# Designing a minibinder against a bacterial cupin type-2 domain-containing protein

Target sequence: MSERDLDSLLAANALAAGENFKVVTLGQTREVSHHVVQIRDREAPHIHKDHDVTVVILRGQGYLMWEKERMDLFAGDILFIPRGAAHYFINTHSGPTVALAIYSPPFDGKDTIPVEQP

Starting binder sequence: QKELEELSKIVKLMDALQELVPTLELTDEELKIILEKFVKYLKRYFNVESVKLFKSAGEYWIMVKMRTSGFNIILIARFGNPESAEKEKKR

The two are predicted to dock like this:
């Protein structure tokens, strides 16, 4: 995705004041779905029971927590999180962090299951 | 390019081990030892920033963080345990 295309997408789908995150579905096939995600603050700890996710940081920075490990993430970084892995992201950027999320199989809008932080 | 070749090799090794482990009748201790040796092997022979073995909810997991020019790639992989492998086979 070019810088210009991303700017246009974000302008059309900007987070409202007080909105923590927003997901724009780019499309899907039978086997995968693609989404642009904006996160202002943080996620609650969760798993995806039936979906693997690949995350590409497009803008911003923050860290992912998994099993008490802090993984600092910056623009360009790529992260594969298999189903069942408990994780959450914390934004440390001054504005929202923007990521591409690719789910396999296609995300159903429901497979985000809260867990207790380890 | 060399970085992509290393990533491809690591992914293939991870996939192969994930496929092999459930077919073996390993005790928990035997699985732990094999995974610890695999972690040491990756650290020794590949340009990785970190490789760590974890046990969570009775299952083993490995995280690999690779360094490339300009960015990082992080892979998390589930290896399970002997009891989970037996239960999954019944399906």
């Amino acid at each position: 995705m070019s810088e210009r295309d991303l700017d246009s997408l974000l302008a059309a789908n900007a987070l409202a004041a007080g909105e923590n995150f927003k997901v724009v579905t780019l499309g899907q096939t039978r086997e995968v779905s693609h989404h642009v995600v904006q996160i202002r603050d943080r996620e609650a700890p969760h798993i995806h029971k039936d979906h693997d996710v690949t995350v590409v940081i497009l803008r911003g920075q923050g860290y992912l927590m998994w099993e008490k490990e802090r993984m600092d993430l910056f623009a360009g970084d790529i992260l594969f999180i298999p189903r069942g892995a408990a994780h959450y992201f914390i934004n440390t950027h001054s504005g929202p962090t923007v990521a591409l999320a690719i789910y396999s199989p296609p995300f159903d809008g429901k497979d985000t299951i809260p867990v207790e932080q380890p | 390019q060399k970085e992509l070749e290393e990533l491809s090799k690591i992914v293939k090794l991870m996939d192969a081990l994930q496929e092999l482990v459930p077919t073996l009748e390993l005790t928990d201790e035997e699985l732990k030892i094999i995974l610890e040796k695999f972690v040491k092997y990756l650290k020794r022979y590949f340009n990785v920033e970190s490789v760590k073995l974890f046990k969570s909810a009775g299952e083993y997991w490995i995280m690999v963080k690779m360094r490339t020019s300009g960015f990082n790639i992080i892979l998390i992989a589930r290896f399970g345990n002997p009891e989970s492998a037996e239960k999954e086979k019944k399906r």

All structures and all gains or losses in binding described here were computed, and none was checked by experiment.

## Design 1

The binder's lysine 52 was mutated to tyrosine and its serine 56 to histidine. Lys52 had formed a salt bridge with the target's Glu69, and Ser56 a hydrogen bond with the target's Glu67. Predicted affinity fell sharply, and no reliable complex emerged. Bulky rings may have been poor substitutes beside these acidic residues. The starting binder remained the current lead, since mutations were kept only when they improved the prediction.

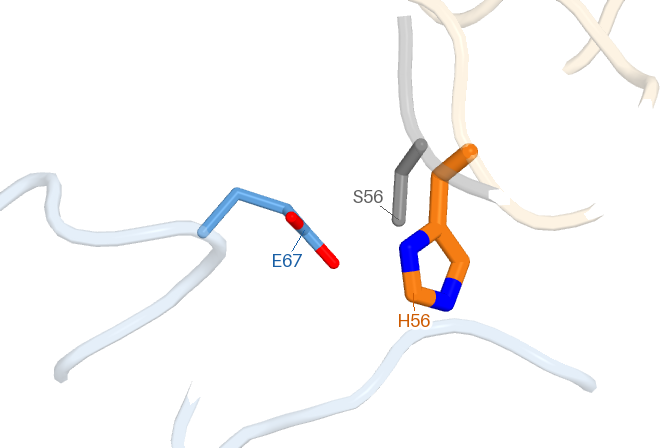
Serine 56 to histidine near the target's Glu67, with the old side chain gray, the new one orange and target residues blue. Dashes in these pictures mark polar contacts in a single prediction; the text goes by what most predictions agree on, which may be fewer bonds.

## Design 2

Tryptophan 61 was changed to leucine and methionine 63 to phenylalanine, both in the binder's second strand. Both had touched the target's Trp66, and Trp61 also lay against its Pro82, Gly84 and Ala85. The pair brought a large fall in predicted affinity and left the binding mode uncertain. Leucine may have covered this patch less well than a flat ring.

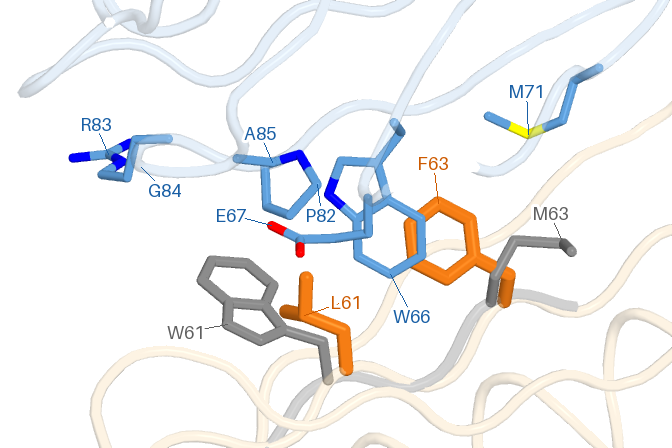
Tryptophan 61 to leucine and methionine 63 to phenylalanine, overlaid on the earlier pose near the target's Trp66 and Pro82.

## Design 3

Tryptophan 61, on that same patch, became phenylalanine. Phenylalanine 71, which had rested on the target's Gly76 and Ile78, became lysine. Predicted affinity rose, making this the current lead. Phe61 kept the tryptophan's contacts, Lys71 hydrogen-bonded to the backbone of the target's Ala75, and the binder's Arg78 now reached the target's Pro82. A smaller ring apparently sufficed and the new bond may have helped, though neither mutation was tested alone.

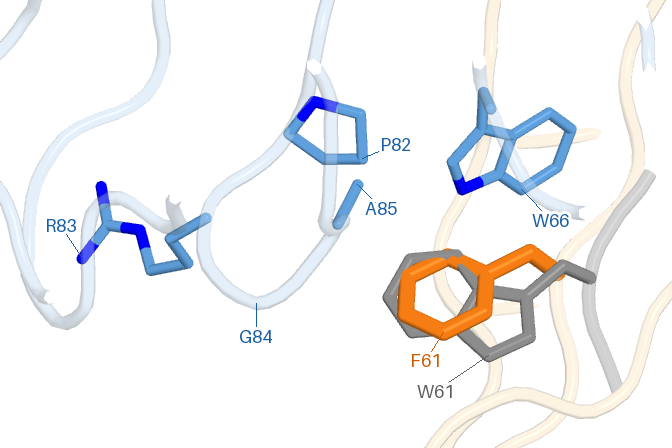
Tryptophan 61 to phenylalanine beside the target's Trp66, Pro82, Gly84 and Ala85.

## Design 4

Phenylalanine 54 was mutated to tyrosine and methionine 63 to phenylalanine. Both had contacted the target's Trp66, with Phe54 also touching its Glu67 and Glu69. Predicted affinity held about level, and the mutations were not kept. Tyr54 hydrogen-bonded to the target's Glu69 and Phe63 reached its Met71, while the binder's Ser56 lost its packing against Glu67. The tolerance of Phe63 here pointed to Leu61 as the likelier problem in design 2.

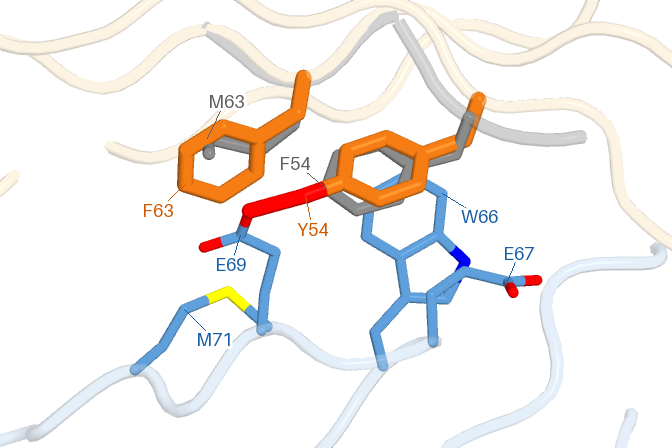
Phenylalanine 54 to tyrosine and methionine 63 to phenylalanine near the target's Trp66, Glu69 and Met71.

## Design 5

Phenylalanine 61 became tyrosine and isoleucine 76 became leucine. Both had packed against the target's Trp66 and Pro82, and the backbone of Ile76 paired with the target's Phe80. Predicted affinity dropped steeply, with no dependable bound structure. An added hydroxyl, or the loss of a β-branched side chain suited to a strand, could have disturbed this nonpolar cluster.

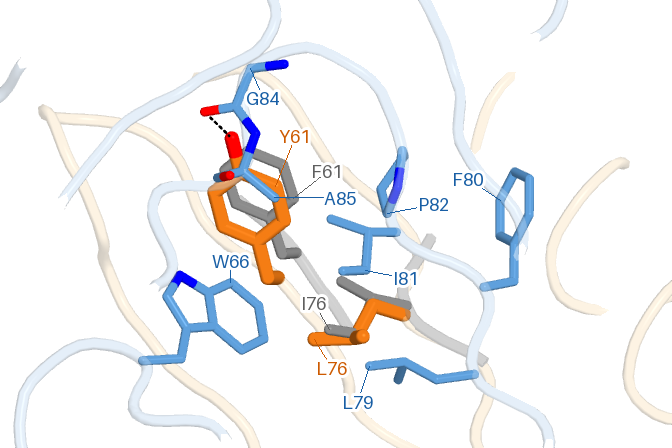
Phenylalanine 61 to tyrosine and isoleucine 76 to leucine around the target's Trp66, Phe80 and Pro82.

## Design 6

Serine 56, hydrogen-bonded to the target's Glu67, was changed to alanine, and phenylalanine 61, against its Trp66 and Pro82, to leucine. Predicted affinity fell far, and the binder could not be placed with confidence. Alanine lacks the bonding hydroxyl, and this second loss involving Leu61 suggested a need for an aromatic ring there.

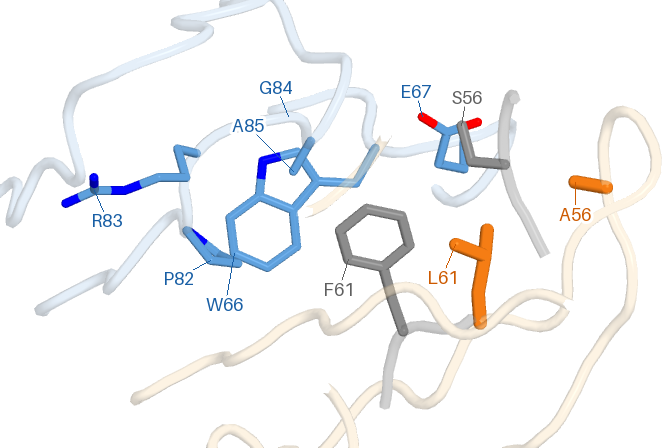
Phenylalanine 61 to leucine and serine 56 to alanine near the target's Trp66, Glu67 and Pro82.

## Design 7

In the binder's first strand, serine 50 was mutated to lysine and serine 56 to arginine. Ser50 had made no lasting contact, whereas Ser56 bonded to the target's Glu67. Predicted affinity rose, and this became the current lead. Lys50 formed a salt bridge with the target's Glu69, and Arg56 formed one with Glu67 while leaning on the target's Ala86. Matching the acidic residues with positive charges probably outweighed a lost contact between the binder's Phe54 and Glu69.

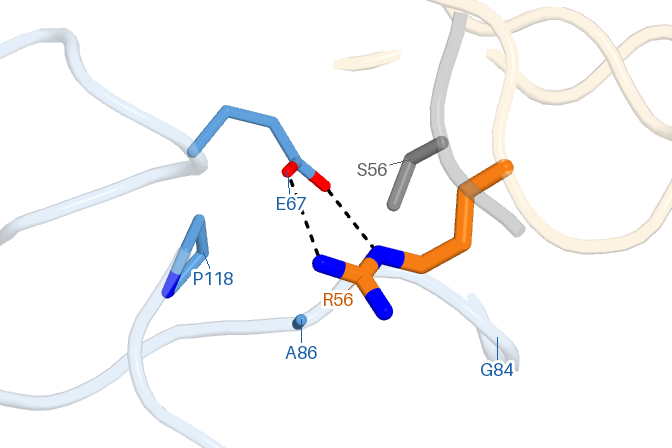
Serine 56 to arginine beside the target's Glu67 and Ala86.

## Design 8

Asparagine 72 became histidine and isoleucine 76 became glutamine, both in the binder's third strand. Asn72 had hydrogen-bonded to the target's Asp77 and the backbone of its Ile78, and Ile76 had packed against its Trp66 and Pro82. A large fall in predicted affinity followed, without a credible complex. Histidine may have broken the bonding pattern, and polar glutamine probably suited the nonpolar site poorly.

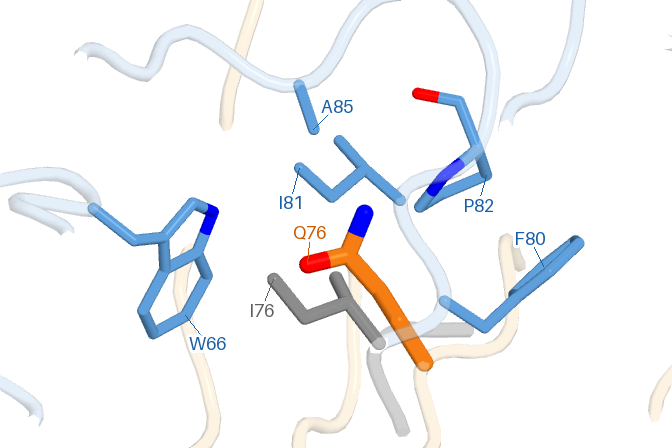
Isoleucine 76 to glutamine, overlaid on the earlier pose near the target's Trp66, Phe80 and Pro82.

## Design 9

Glutamate 19, in the binder's first helix and without a steady target contact, was changed to lysine. Isoleucine 73, which only grazed the target's Ile78, was changed to valine. Predicted affinity was essentially unchanged, and the current lead stood. The contacts also stayed as they were, suggesting that neither side chain contributed much.

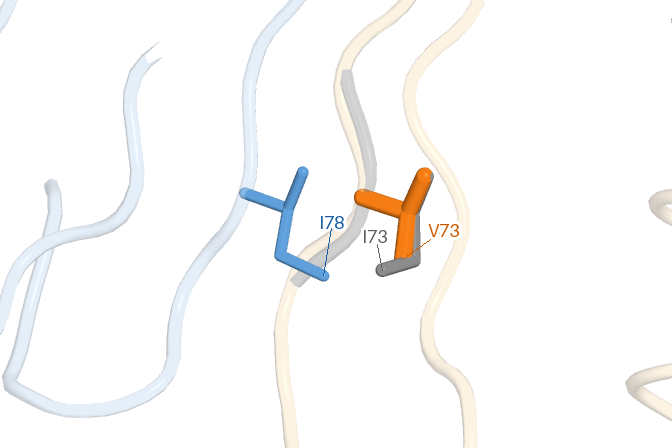
Isoleucine 73 to valine next to the target's Ile78.

## Design 10

Arginine 56, the salt-bridge partner of the target's Glu67, was mutated to leucine, and asparagine 72, bonded to its Asp77, to tyrosine. Predicted affinity fell heavily, and the modelled pose was unreliable. Both acidic residues probably lost a well-matched polar partner.

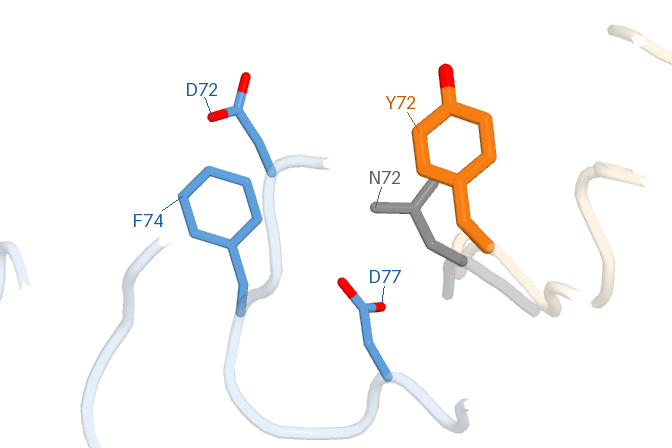
Asparagine 72 to tyrosine near the target's Asp72, Phe74 and Asp77.

## Design 11

Alanine 77 became serine and arginine 78 became tyrosine. Ala77 had brushed the target's Pro82, while Arg78 lay against its Pro82 and Arg83, close to the latter's positive charge. Predicted affinity fell markedly. Ser77 still brushed Pro82, and Tyr78 touched only Pro82. Packing against Arg83 may have been worth more than relief from charge repulsion, although serine could also have been responsible.

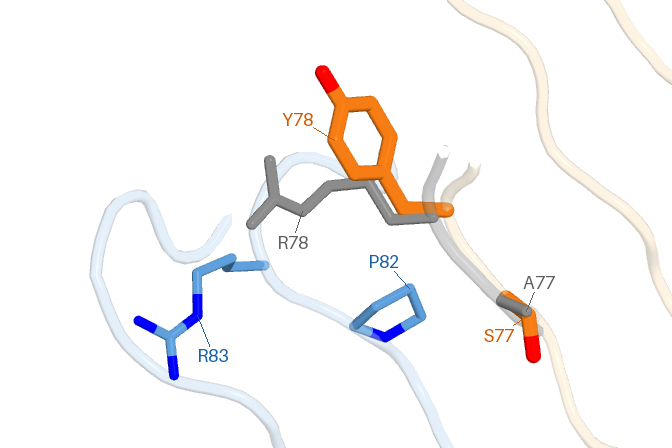
Arginine 78 to tyrosine and alanine 77 to serine beside the target's Pro82 and Arg83.

## Design 12

Isoleucine 76, against the target's Trp66 and Pro82, was changed to methionine, and arginine 78, against its Pro82 and Arg83, to alanine. The fall in predicted affinity was large. Met76 kept its contacts and added the target's Met71, and the binder's Arg56 gained packing on the target's Glu67 and a hydrogen bond to its Glu116 backbone. Ala78, however, scarcely reached Pro82. That lost packing, or methionine's flexibility, may have outweighed the additions.

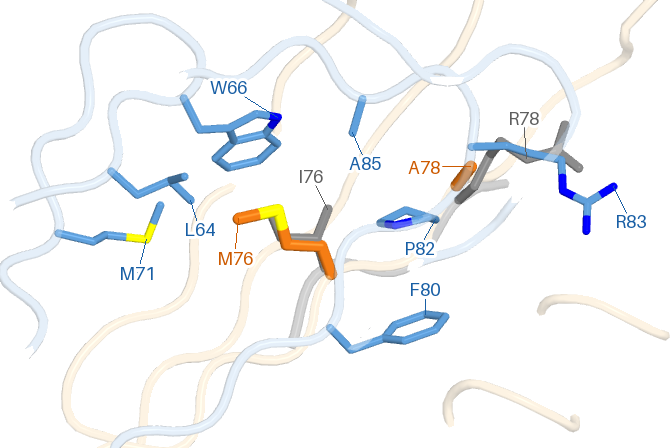
Isoleucine 76 to methionine and arginine 78 to alanine near the target's Trp66, Met71, Pro82 and Arg83.

## Design 13

Arginine 56 was mutated to tyrosine and methionine 63 to lysine. Arg56 had contacted the target's Glu67 and Ala86, and Met63 its Trp66 and Met71. Predicted affinity dropped sharply, and no convincing complex formed. Removing a salt bridge and placing a charge among nonpolar residues were both plausible causes.

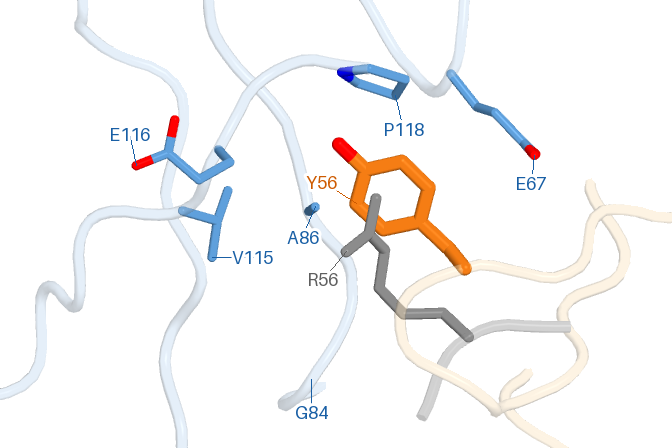
Arginine 56 to tyrosine near the target's Glu67, Ala86 and Glu116.

## Design 14

Lysine 50, paired with the target's Glu69, became aspartate, and methionine 63, against its Trp66 and Met71, became lysine. Predicted affinity again fell steeply. Asp50 made no lasting contact, and Lys63 formed a salt bridge with Glu69 but left Met71, while neighboring contacts shifted. The new bridge apparently could not make up for the reversed charge and lost nonpolar packing.

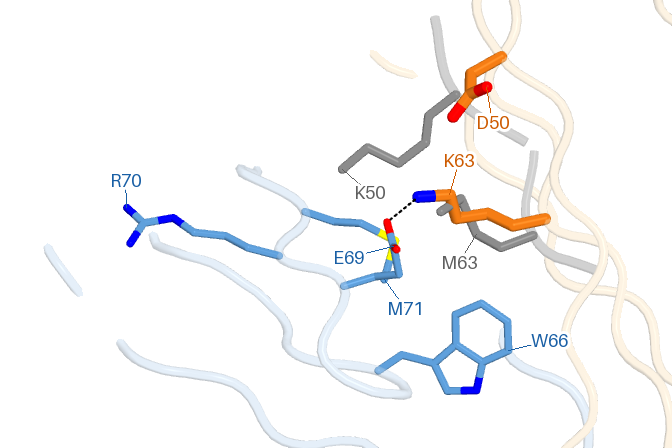
Methionine 63 to lysine and lysine 50 to aspartate around the target's Trp66, Glu69 and Met71.

## Design 15

Lysine 71 was changed to leucine and arginine 78 to valine. Lys71 had bonded to the backbone of the target's Ala75, and Arg78 had rested on its Pro82 and Arg83. Predicted affinity fell a long way. Leu71 still touched the target's Gly76 but could not make the hydrogen bond, and Val78 hardly met Pro82. Both sites seemed to favor long side chains with polar tips.

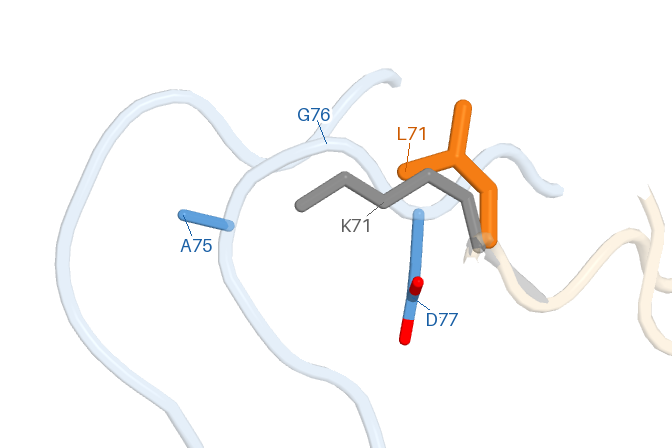
Lysine 71 to leucine beside the target's Ala75, Gly76 and Asp77.

## Design 16

Arginine 56, paired with the target's Glu67, was mutated to tyrosine, and asparagine 72, bonded to its Asp77, to arginine. Predicted affinity suffered a large fall, and the pose was uncertain. Although arginine complements aspartate in charge, it may have been too long here, and the lost bridge to Glu67 could equally explain the result.

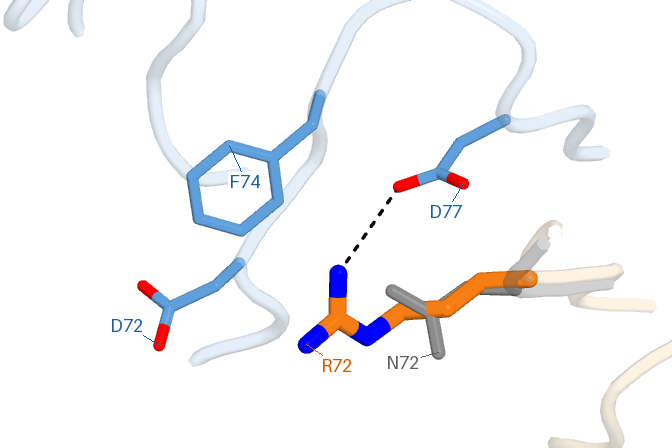
Asparagine 72 to arginine near the target's Asp72, Phe74 and Asp77.

## Design 17

Lysine 71, bonded to the target's Ala75 backbone, became asparagine, and isoleucine 76, against its Trp66 and Pro82, became arginine. Predicted affinity plunged, leaving no trustworthy bound model. Asparagine may have been too short for the bond, and burying arginine's charge was probably costly.

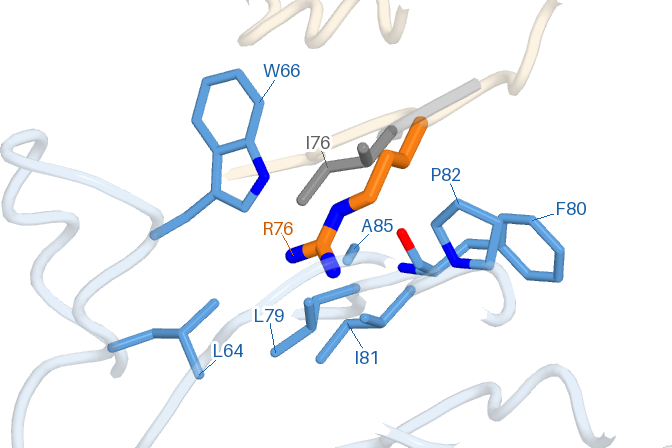
Isoleucine 76 to arginine, overlaid on the earlier pose near the target's Trp66, Phe80 and Pro82.

## Design 18

Lysine 52 was changed to methionine and isoleucine 74 to leucine. Lys52 had lain against the target's Glu69, while Ile74 touched its Met71 and Leu79 and paired with the backbone of its Ile78 and Phe80. Predicted affinity fell substantially. All these contacts persisted, so they did not explain the result. The loss of positive charge or of β-branching may have mattered.

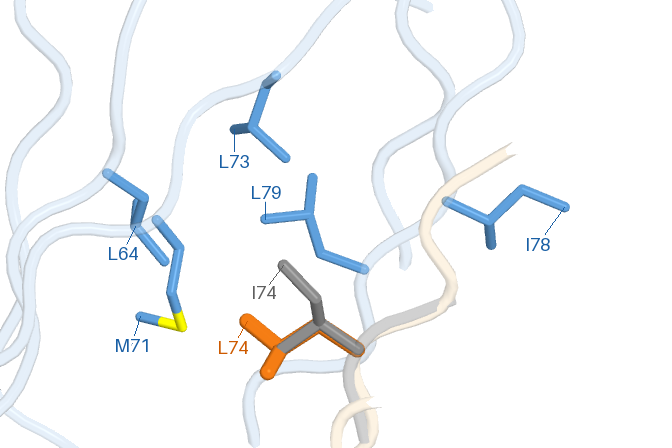
Isoleucine 74 to leucine beside the target's Met71, Ile78 and Leu79.

## Design 19

Phenylalanine 54, against the target's Trp66 and Glu67, was mutated to alanine, and isoleucine 73, lightly touching its Ile78, to valine. Predicted affinity rose sharply, and this became the current lead. Ala54 and Val73 kept those contacts, while the binder's Lys52 newly reached the target's Trp66 and the binder's Met63 reached its Glu69. Because Val73 had made little difference in design 9, Ala54 was the likelier cause, perhaps by giving its neighbors room to settle against the target.

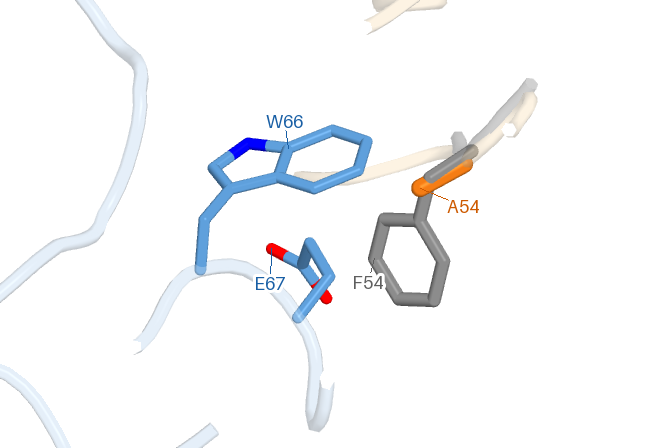
Phenylalanine 54 to alanine beside the target's Trp66 and Glu67.

## The final binder

Design 19 was the best overall, with a confidently modelled interface and a predicted affinity far above that of the starting binder. It carried Lys50, Ala54, Arg56, Phe61, Lys71 and Val73 as its mutations.

Final binder sequence: QKELEELSKIVKLMDALQELVPTLELTDEELKIILEKFVKYLKRYFNVEKVKLAKRAGEYFIMVKMRTSGKNVILIARFGNPESAEKEKKR

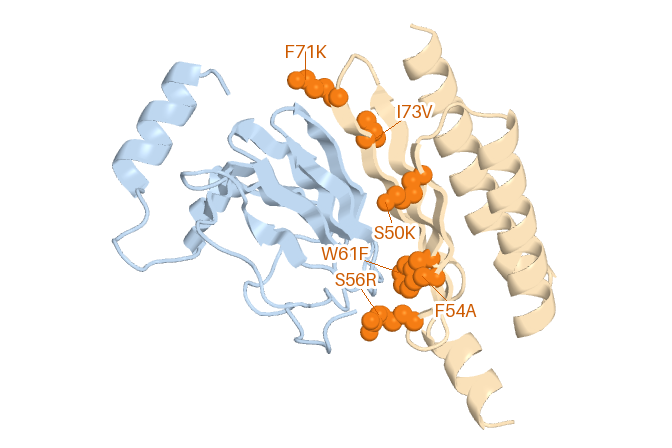
The final complex, with the target pale blue, the binder pale orange and the mutated side chains shown as orange spheres.

## What the target favored

The predictions favored a binder strand whose Asn72, Ile74 and Ile76 paired with the backbone of the target's Ile78 and Phe80. Compact, polar asparagine suited the target's Asp77, and the β-branched isoleucines suited its Met71, Leu79, Trp66 and Pro82. Beside them, the models preferred phenylalanine at binder position 61, a nonpolar residue at 63 and a small one at 54, all against the target's Trp66.

Around this core, the predictions favored long, basic binder side chains: Lys50 and Lys52 for the target's Glu69, Arg56 for its Glu67, Lys71 for its Ala75 backbone and Arg78 along its Pro82 and Arg83.

They disfavored removing these basic residues, replacing Asn72 or either isoleucine, leucine at 61, and charge at 63 or 76. Because mutations came in pairs, these preferences remained inferences, firmest where several designs agreed.